Substitutions in a nanobody against an Aquimarina stress-response A/B barrel domain-containing protein

Target sequence: MIKGKLIHTVFFWLNNPDNDKERKTFEQGVSRLLNECEHITSSHLGTPAKTTKRPVIDTSYTYCIVVTFESIKEHDLYQEDPIHLKFIEENKNLWKKVQIYDSSSL

Starting nanobody (VHH): EVQLVESGGGVVQPGGSLRLSCAASGFTFEFLVDYWYRQAAGIERELIAAISSSGIIYYVDSVKGRFTISRDNSENTMYLQMNSLRAEDTGLYYCARIYYDPSFPDFYQGIKRSWGQGTLVTVSS

Computed backbone of the complex, before any changes:
Amino acid sequence: MIKGKLIHTVFFWLNNPDNDKERKTFEQGVSRLLNECEHITSSHLGTPAKTTKRPVIDTSYTYCIVVTFESIKEHDLYQEDPIHLKFIEENKNLWKKVQIYDSSSL
Amino acid sequence: EVQLVESGGGVVQPGGSLRLSCAASGFTFEFLVDYWYRQAAGIERELIAAISSSGIIYYVDSVKGRFTISRDNSENTMYLQMNSLRAEDTGLYYCARIYYDPSFPDFYQGIKRSWGQGTLVTVSS
């Protein structure tokens, strides 16, 4: 079972997804965020998986990040965390689109 | 535009203490977080401490327990109390502020950073 009652799923589309330097910069920024932020219950950083292609699978994104929290309180503390804000400021010019889905456990 | 001015740097012996100040002045945008960075010769800037507008605090492991970040909102000034200083703490110490520029429609694009000029801390016997 996934730990945490709130699941924060974020998809990033980079401006230049084939640029190795920009990808490393983004990955280092996210890795620092996920390792240093104290409010996270669990996390995942990934790219589109090479599962069997089906029409319902959207592989257009560059990175998928999942962060789980015990509650909305921890999510809100994460959003205000200096590490999270630093990540956004340093890396916002690397992406052209961000899509977020937040879900609560039943 | 937000302007940041550091002060309080100097020469101190190992085991000593210094208190750095970062005074913010100028304009107007809602600040989100203030940061201390340090830069030793030949090394990239390292984030060492931060305090958000709501009071959330961060320290890098190497300074935790030795450094204390604080802010005086009435003076718009952030401080870094540095105790038990070591030779490896030598470097230029910069403050930075992240703020939100509401002229941007997207919050993520409106997040901006200003830097101070740096103040030198030298820990030597």

The site on this Aquimarina barrel protein is a largely helical stretch from L77 to N93, together with loop residue W95 and strand residue V98. It mixes nonpolar side chains, including P82, L85 and I88, with charged ones, including E80, K86, E89, E90 and K92. All structures and binding effects described here are computed rather than measured.

Each variant is made from the working design, the best so far, and compared with it. Substitutions are always in the binder, and numbering is sequential along each chain.

Y35W enlarges a CDR1 tyrosine that rests against target P82 and K86 and hydrogen-bonds to their backbone. The modelled interaction gets weaker. The variant cannot be placed reliably on the target, perhaps because the indole is too bulky here.

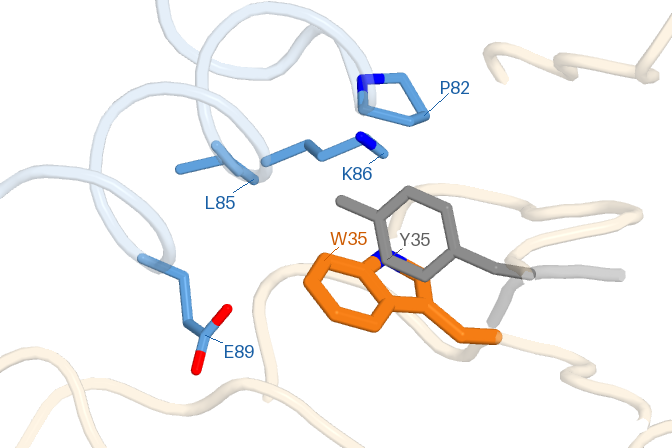
Y35W near target P82, L85, K86 and E89, with the old side chain gray, the new one orange and target residues blue. Here and below, any dashes link polar atoms that lie close in one sampled model; a bond that most other predictions lack is treated as absent in the text.

L32W replaces a CDR1 leucine lying against target L85. The modelled interaction is essentially unchanged, and leucine stays. Tryptophan only grazes L85, while binder F31 gains contact with target E80 and L85, and binder I111 with L85. Binder R113 loses its salt bridge to target E90, so gains and losses may cancel.

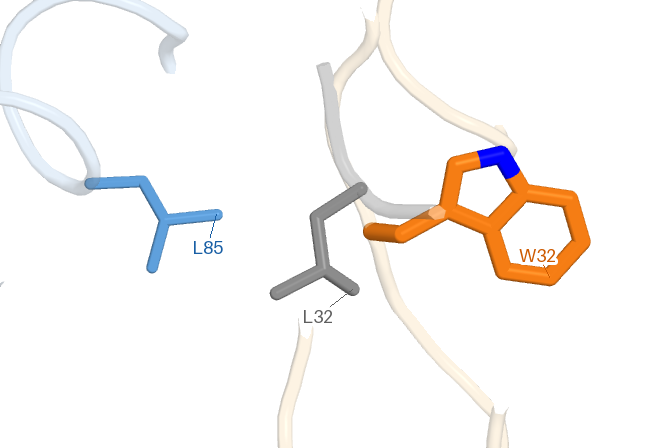
L32W beside target L85.

Y108F removes the hydroxyl from a CDR3 ring that contacts target I88, W95 and V98. The modelled interaction gets stronger, and this becomes the working design. Phenylalanine keeps the same partners, and probably suits their nonpolar surface because it has no hydroxyl to withdraw from water.

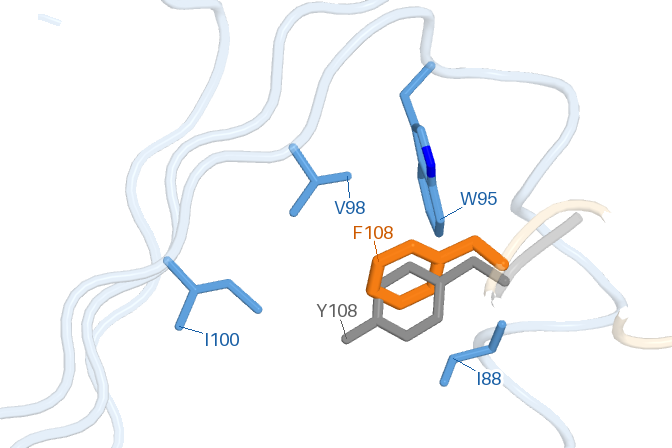
Y108F among target I88, W95, V98 and I100.

F29Y and K112Q come together. F29, in CDR1, has no persistent target contact, whereas K112, in CDR3, holds a positive charge near target K92. The pair strengthens the modelled interaction and is carried forward. Y29 also lacks a lasting contact, and Q112 brushes target E89 and K92. Relief of charge repulsion is plausible, although neither substitution is tested alone.

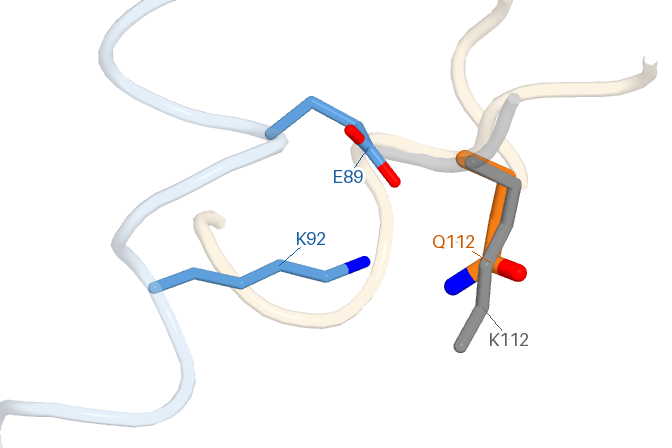
K112Q near target E89 and K92.

I56D puts aspartate in place of a CDR2 isoleucine seated against target L77, E80 and P82. The modelled interaction becomes much weaker. Aspartate holds none of these contacts, presumably because it offers less nonpolar surface and brings a negative charge toward E80.

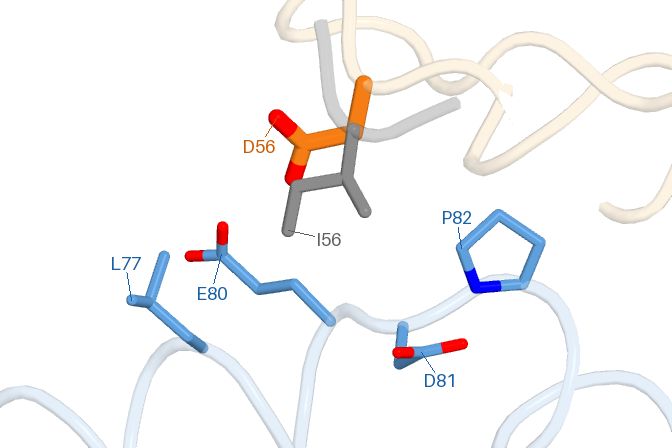
I56D with target L77, E80, D81 and P82.

S52D changes a CDR2 serine that lightly touches target E80 and P82. The result is a far weaker modelled interaction, with no dependable binding geometry. A larger, acidic side chain probably fits poorly beside target E80 and D81.

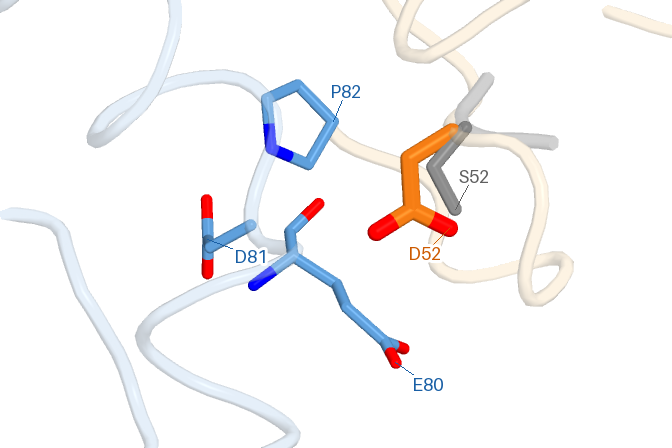
S52D, overlaid on the earlier design's pose, near target E80, D81 and P82.

Y35I and I98V alter the tyrosine on target P82 and K86 and shorten a CDR3 isoleucine that meets target L85 and E89. Together they weaken the modelled interaction greatly, leaving the complex's arrangement uncertain. Lost packing along the helix could be responsible, but the effects cannot be separated.

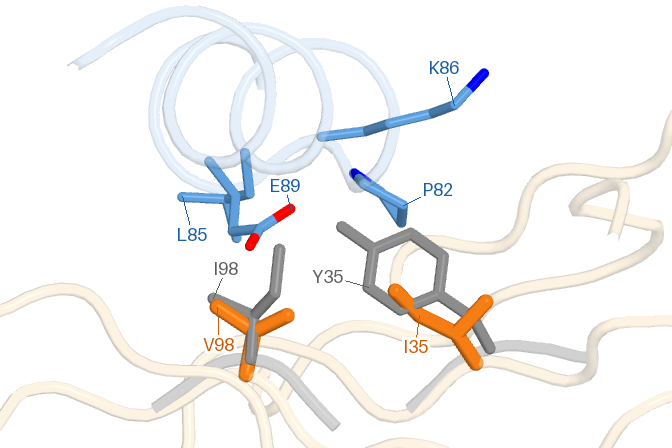
Y35I and I98V with target P82, L85, K86 and E89.

Y35D exchanges the same tyrosine, with its backbone hydrogen bonds to target P82 and K86, for a short acid. The modelled interaction holds about level, and tyrosine is retained. Aspartate makes no consistent contact, binder I98 leaves target E89, and binder R113 loses its bridge to target E90. The contacts do not explain this tolerance, which suggests that the tyrosine's hydrogen bonds are dispensable.

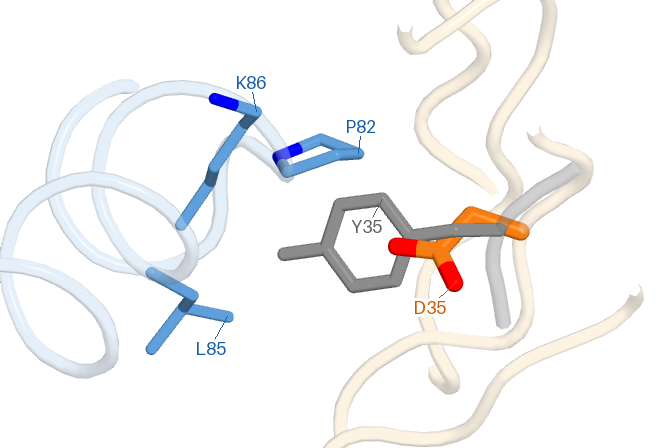
Y35D near target P82, L85 and K86.

R113N replaces a CDR3 arginine that lies along target E89 and forms salt bridges with E89 and E90. The modelled interaction weakens sharply, and no trustworthy placement emerges. Short, neutral and polar, asparagine probably supplies neither arginine's charge pairing nor the packing of its hydrocarbon stem.

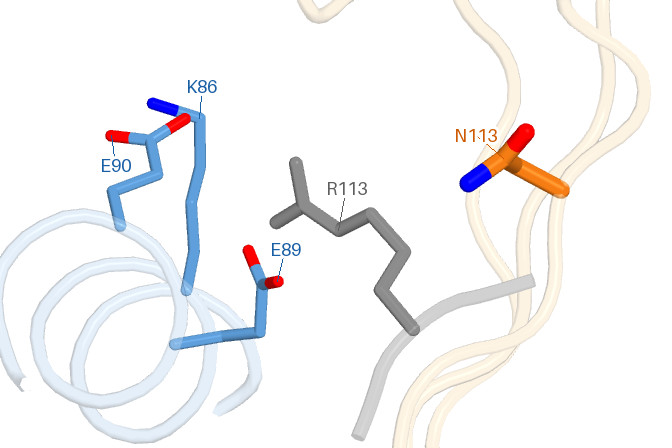
R113N, overlaid on the earlier design's pose, near target K86, E89 and E90.

Q112L makes a nonpolar residue of the CDR3 glutamine that skims target E89 and K92. There is little change in the modelled interaction, so glutamine remains. Leucine touches the same residues just as lightly, suggesting a peripheral position with little surface to bury.

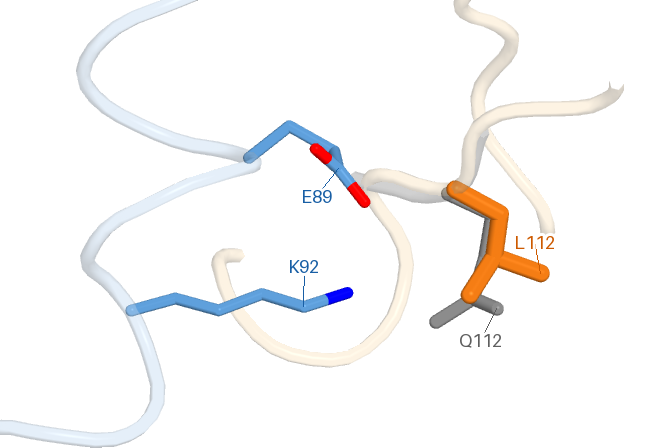
Q112L beside target E89 and K92.

V33K introduces lysine where a CDR1 valine meets target P82 and L85. The modelled interaction gets much weaker. No reliable complex is predicted, probably because a long, charged side chain is hard to accommodate against this nonpolar surface.

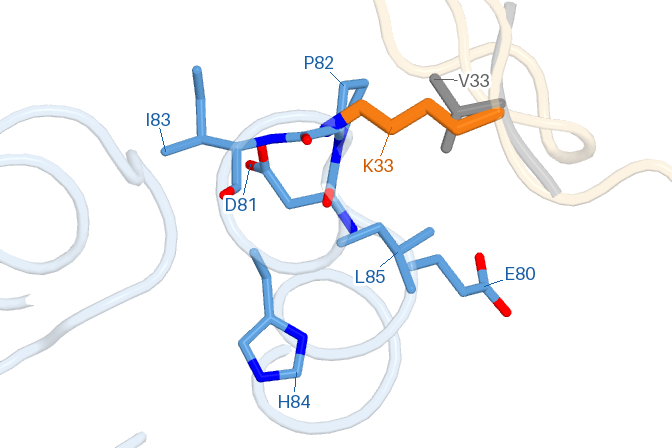
V33K, overlaid on the earlier design's pose, with target E80 through L85.

Y35P and Y58F change the tyrosine on target P82 and K86 and a CDR2 tyrosine that contacts target I83. A much weaker modelled interaction follows, with the binder's placement unresolved. Proline may disturb the backbone around position 35, though a cost from removing the Y58 hydroxyl cannot be excluded.

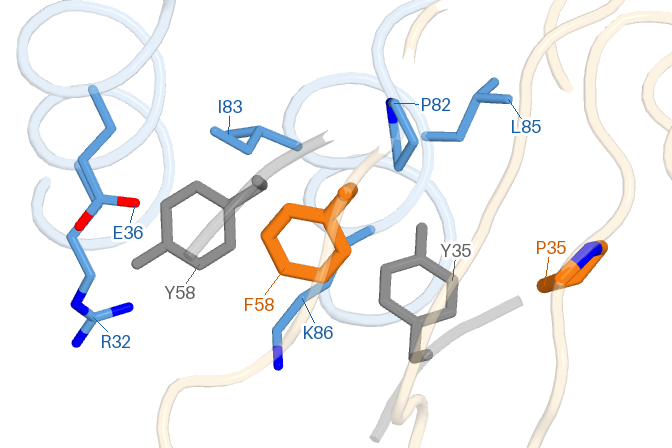
Y35P and Y58F near target E36, P82, I83 and K86.

Y35F and R113G remove the hydroxyl from the tyrosine bonded to target P82 and K86, and the side chain paired with target E89 and E90. The modelled interaction is far weaker. F35 keeps contact only with K86, and G113 scarcely reaches E89. Either loss could contribute.

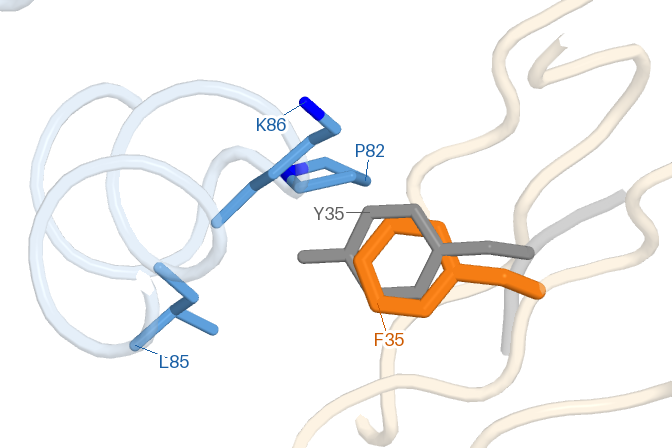
Y35F with target P82, L85 and K86.

Y35W is now tried on the updated working design, where tyrosine still engages target P82 and K86. It greatly weakens the modelled interaction. Tryptophan touches only K86, while binder Y37 loses target K86, binder I98 loses target L85, and binder R113 loses its bridge to target E90. The larger ring appears to unsettle its neighbours.

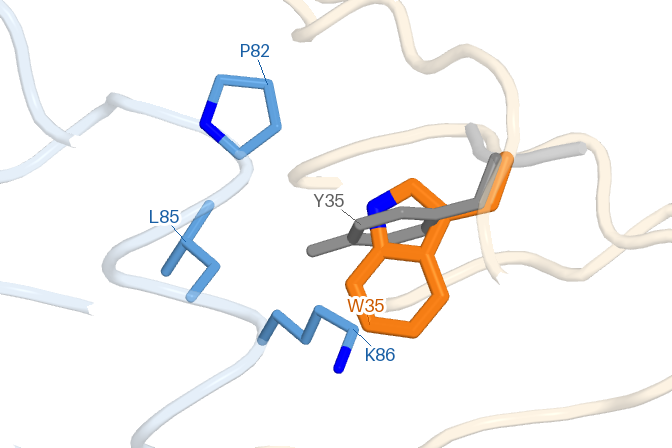
Y35W beside target P82, L85 and K86.

I111A and Q112E alter adjacent CDR3 residues. I111 contacts target I88 and E89 and makes a backbone hydrogen bond to target K92, while Q112 grazes E89 and K92. The modelled interaction stays about the same, and neither is adopted. A111 loses I88 but keeps the other contacts, and E112 forms a salt bridge with K92. Binder F107 gains target L85 and I88, and binder F108 gains target F12. However, binder I98 loses L85 and binder Q109 loses its backbone bond to K92, so the changes may offset one another.

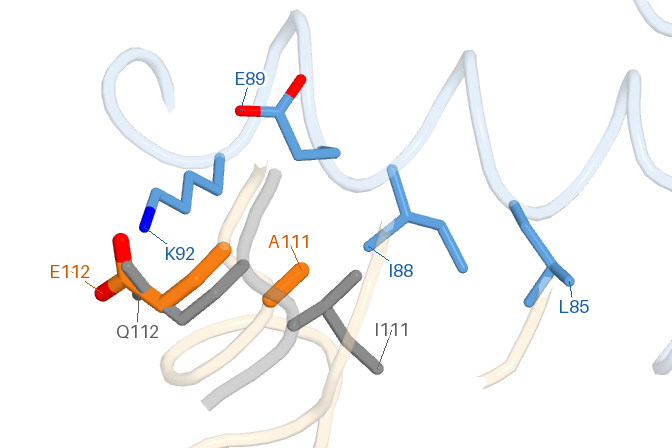
I111A and Q112E with target L85, I88, E89 and K92.

V33A trims the CDR1 valine on target P82 and L85. The modelled interaction strengthens, and alanine enters the working design. It touches only P82. Binder Y58 gains contact with target E36, while binder Y35 loses its hydrogen bond to the target K86 backbone. The smaller residue may let the binder settle more favorably, although the contacts alone do not establish this.

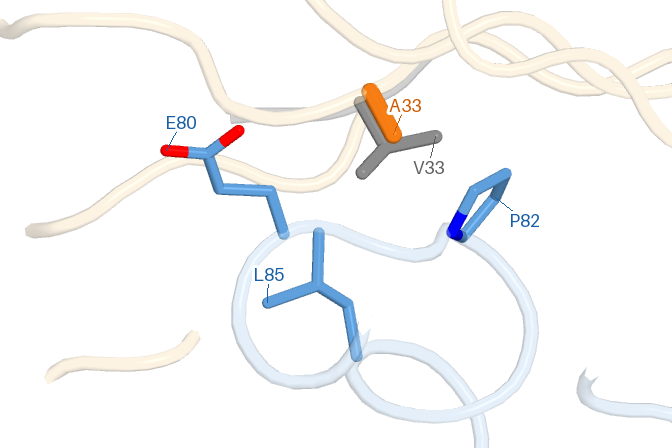
V33A near target E80, P82 and L85.

R113I substitutes a branched hydrocarbon for the arginine bridging target E89 and E90. The modelled interaction is little altered, and arginine is kept. Isoleucine still rests on E89, without salt bridges. Alongside R113N, this suggests that packing matters more than charge here, though that variant was made before V33A.

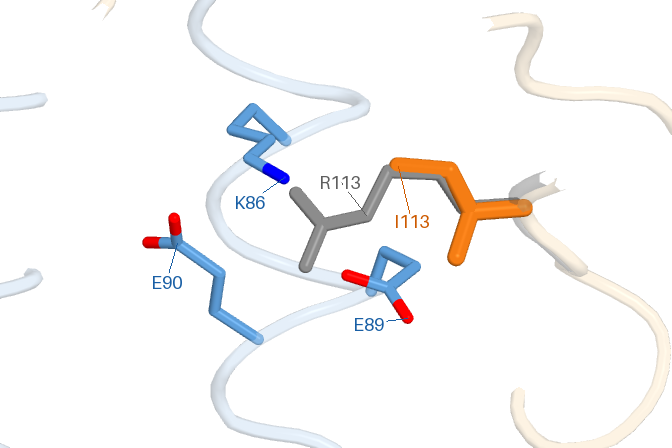
R113I with target K86, E89 and E90.

F108Y restores the hydroxyl to the CDR3 ring on target I88, W95 and V98. The modelled interaction gets weaker, so phenylalanine stays. The ring keeps its partners, but binder Q109 loses a hydrogen bond to target N93. This agrees with Y108F in suggesting that the patch prefers a wholly nonpolar ring.

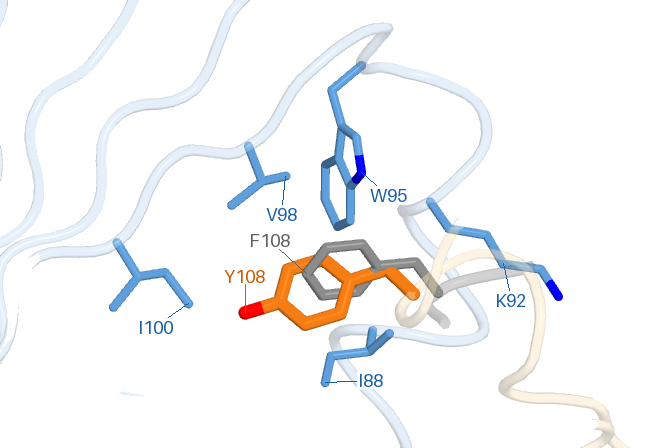
F108Y among target I88, K92, W95, V98 and I100.

The best design overall carries F29Y, V33A, Y108F and K112Q. Its modelled interaction is far stronger than that of the starting nanobody, and its interface is predicted with confidence.

Final sequence: EVQLVESGGGVVQPGGSLRLSCAASGFTYEFLADYWYRQAAGIERELIAAISSSGIIYYVDSVKGRFTISRDNSENTMYLQMNSLRAEDTGLYYCARIYYDPSFPDFFQGIQRSWGQGTLVTVSS

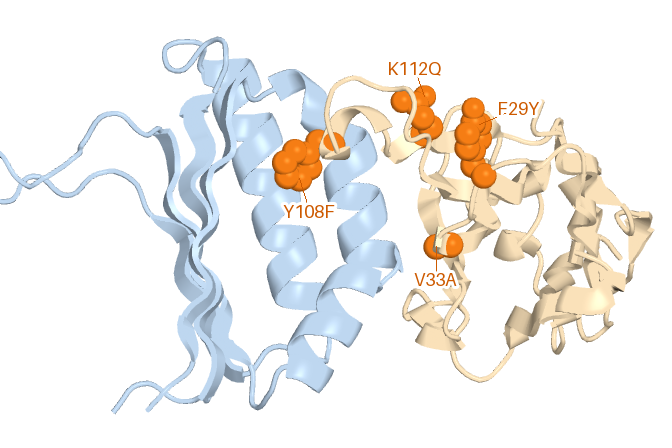
The whole final complex, with the target pale blue, the binder pale orange and side chains that differ from the start as orange spheres.

The predictions favor a binder that covers the target's nonpolar surface with side chains of suitable size. Around target P82, that means small residues at binder positions 33 and 52, here alanine and serine, and a hydrophobic one such as isoleucine at 56. On target I88, W95 and V98, phenylalanine at binder position 108 is preferred to tyrosine. Binder position 113 appears to need a side chain that can lie against target E89, with arginine or isoleucine serving. Position 35 accepts tyrosine or aspartate, while 112 accepts glutamine or leucine, and glutamate in combination with I111A.

The predictions disfavor aspartate at binder positions 52 and 56, near target E80 and D81, as well as lysine at 33, tryptophan at 35 and asparagine at 113. A positive charge at 112, beside target K92, is probably also best avoided, although that inference rests on a paired substitution.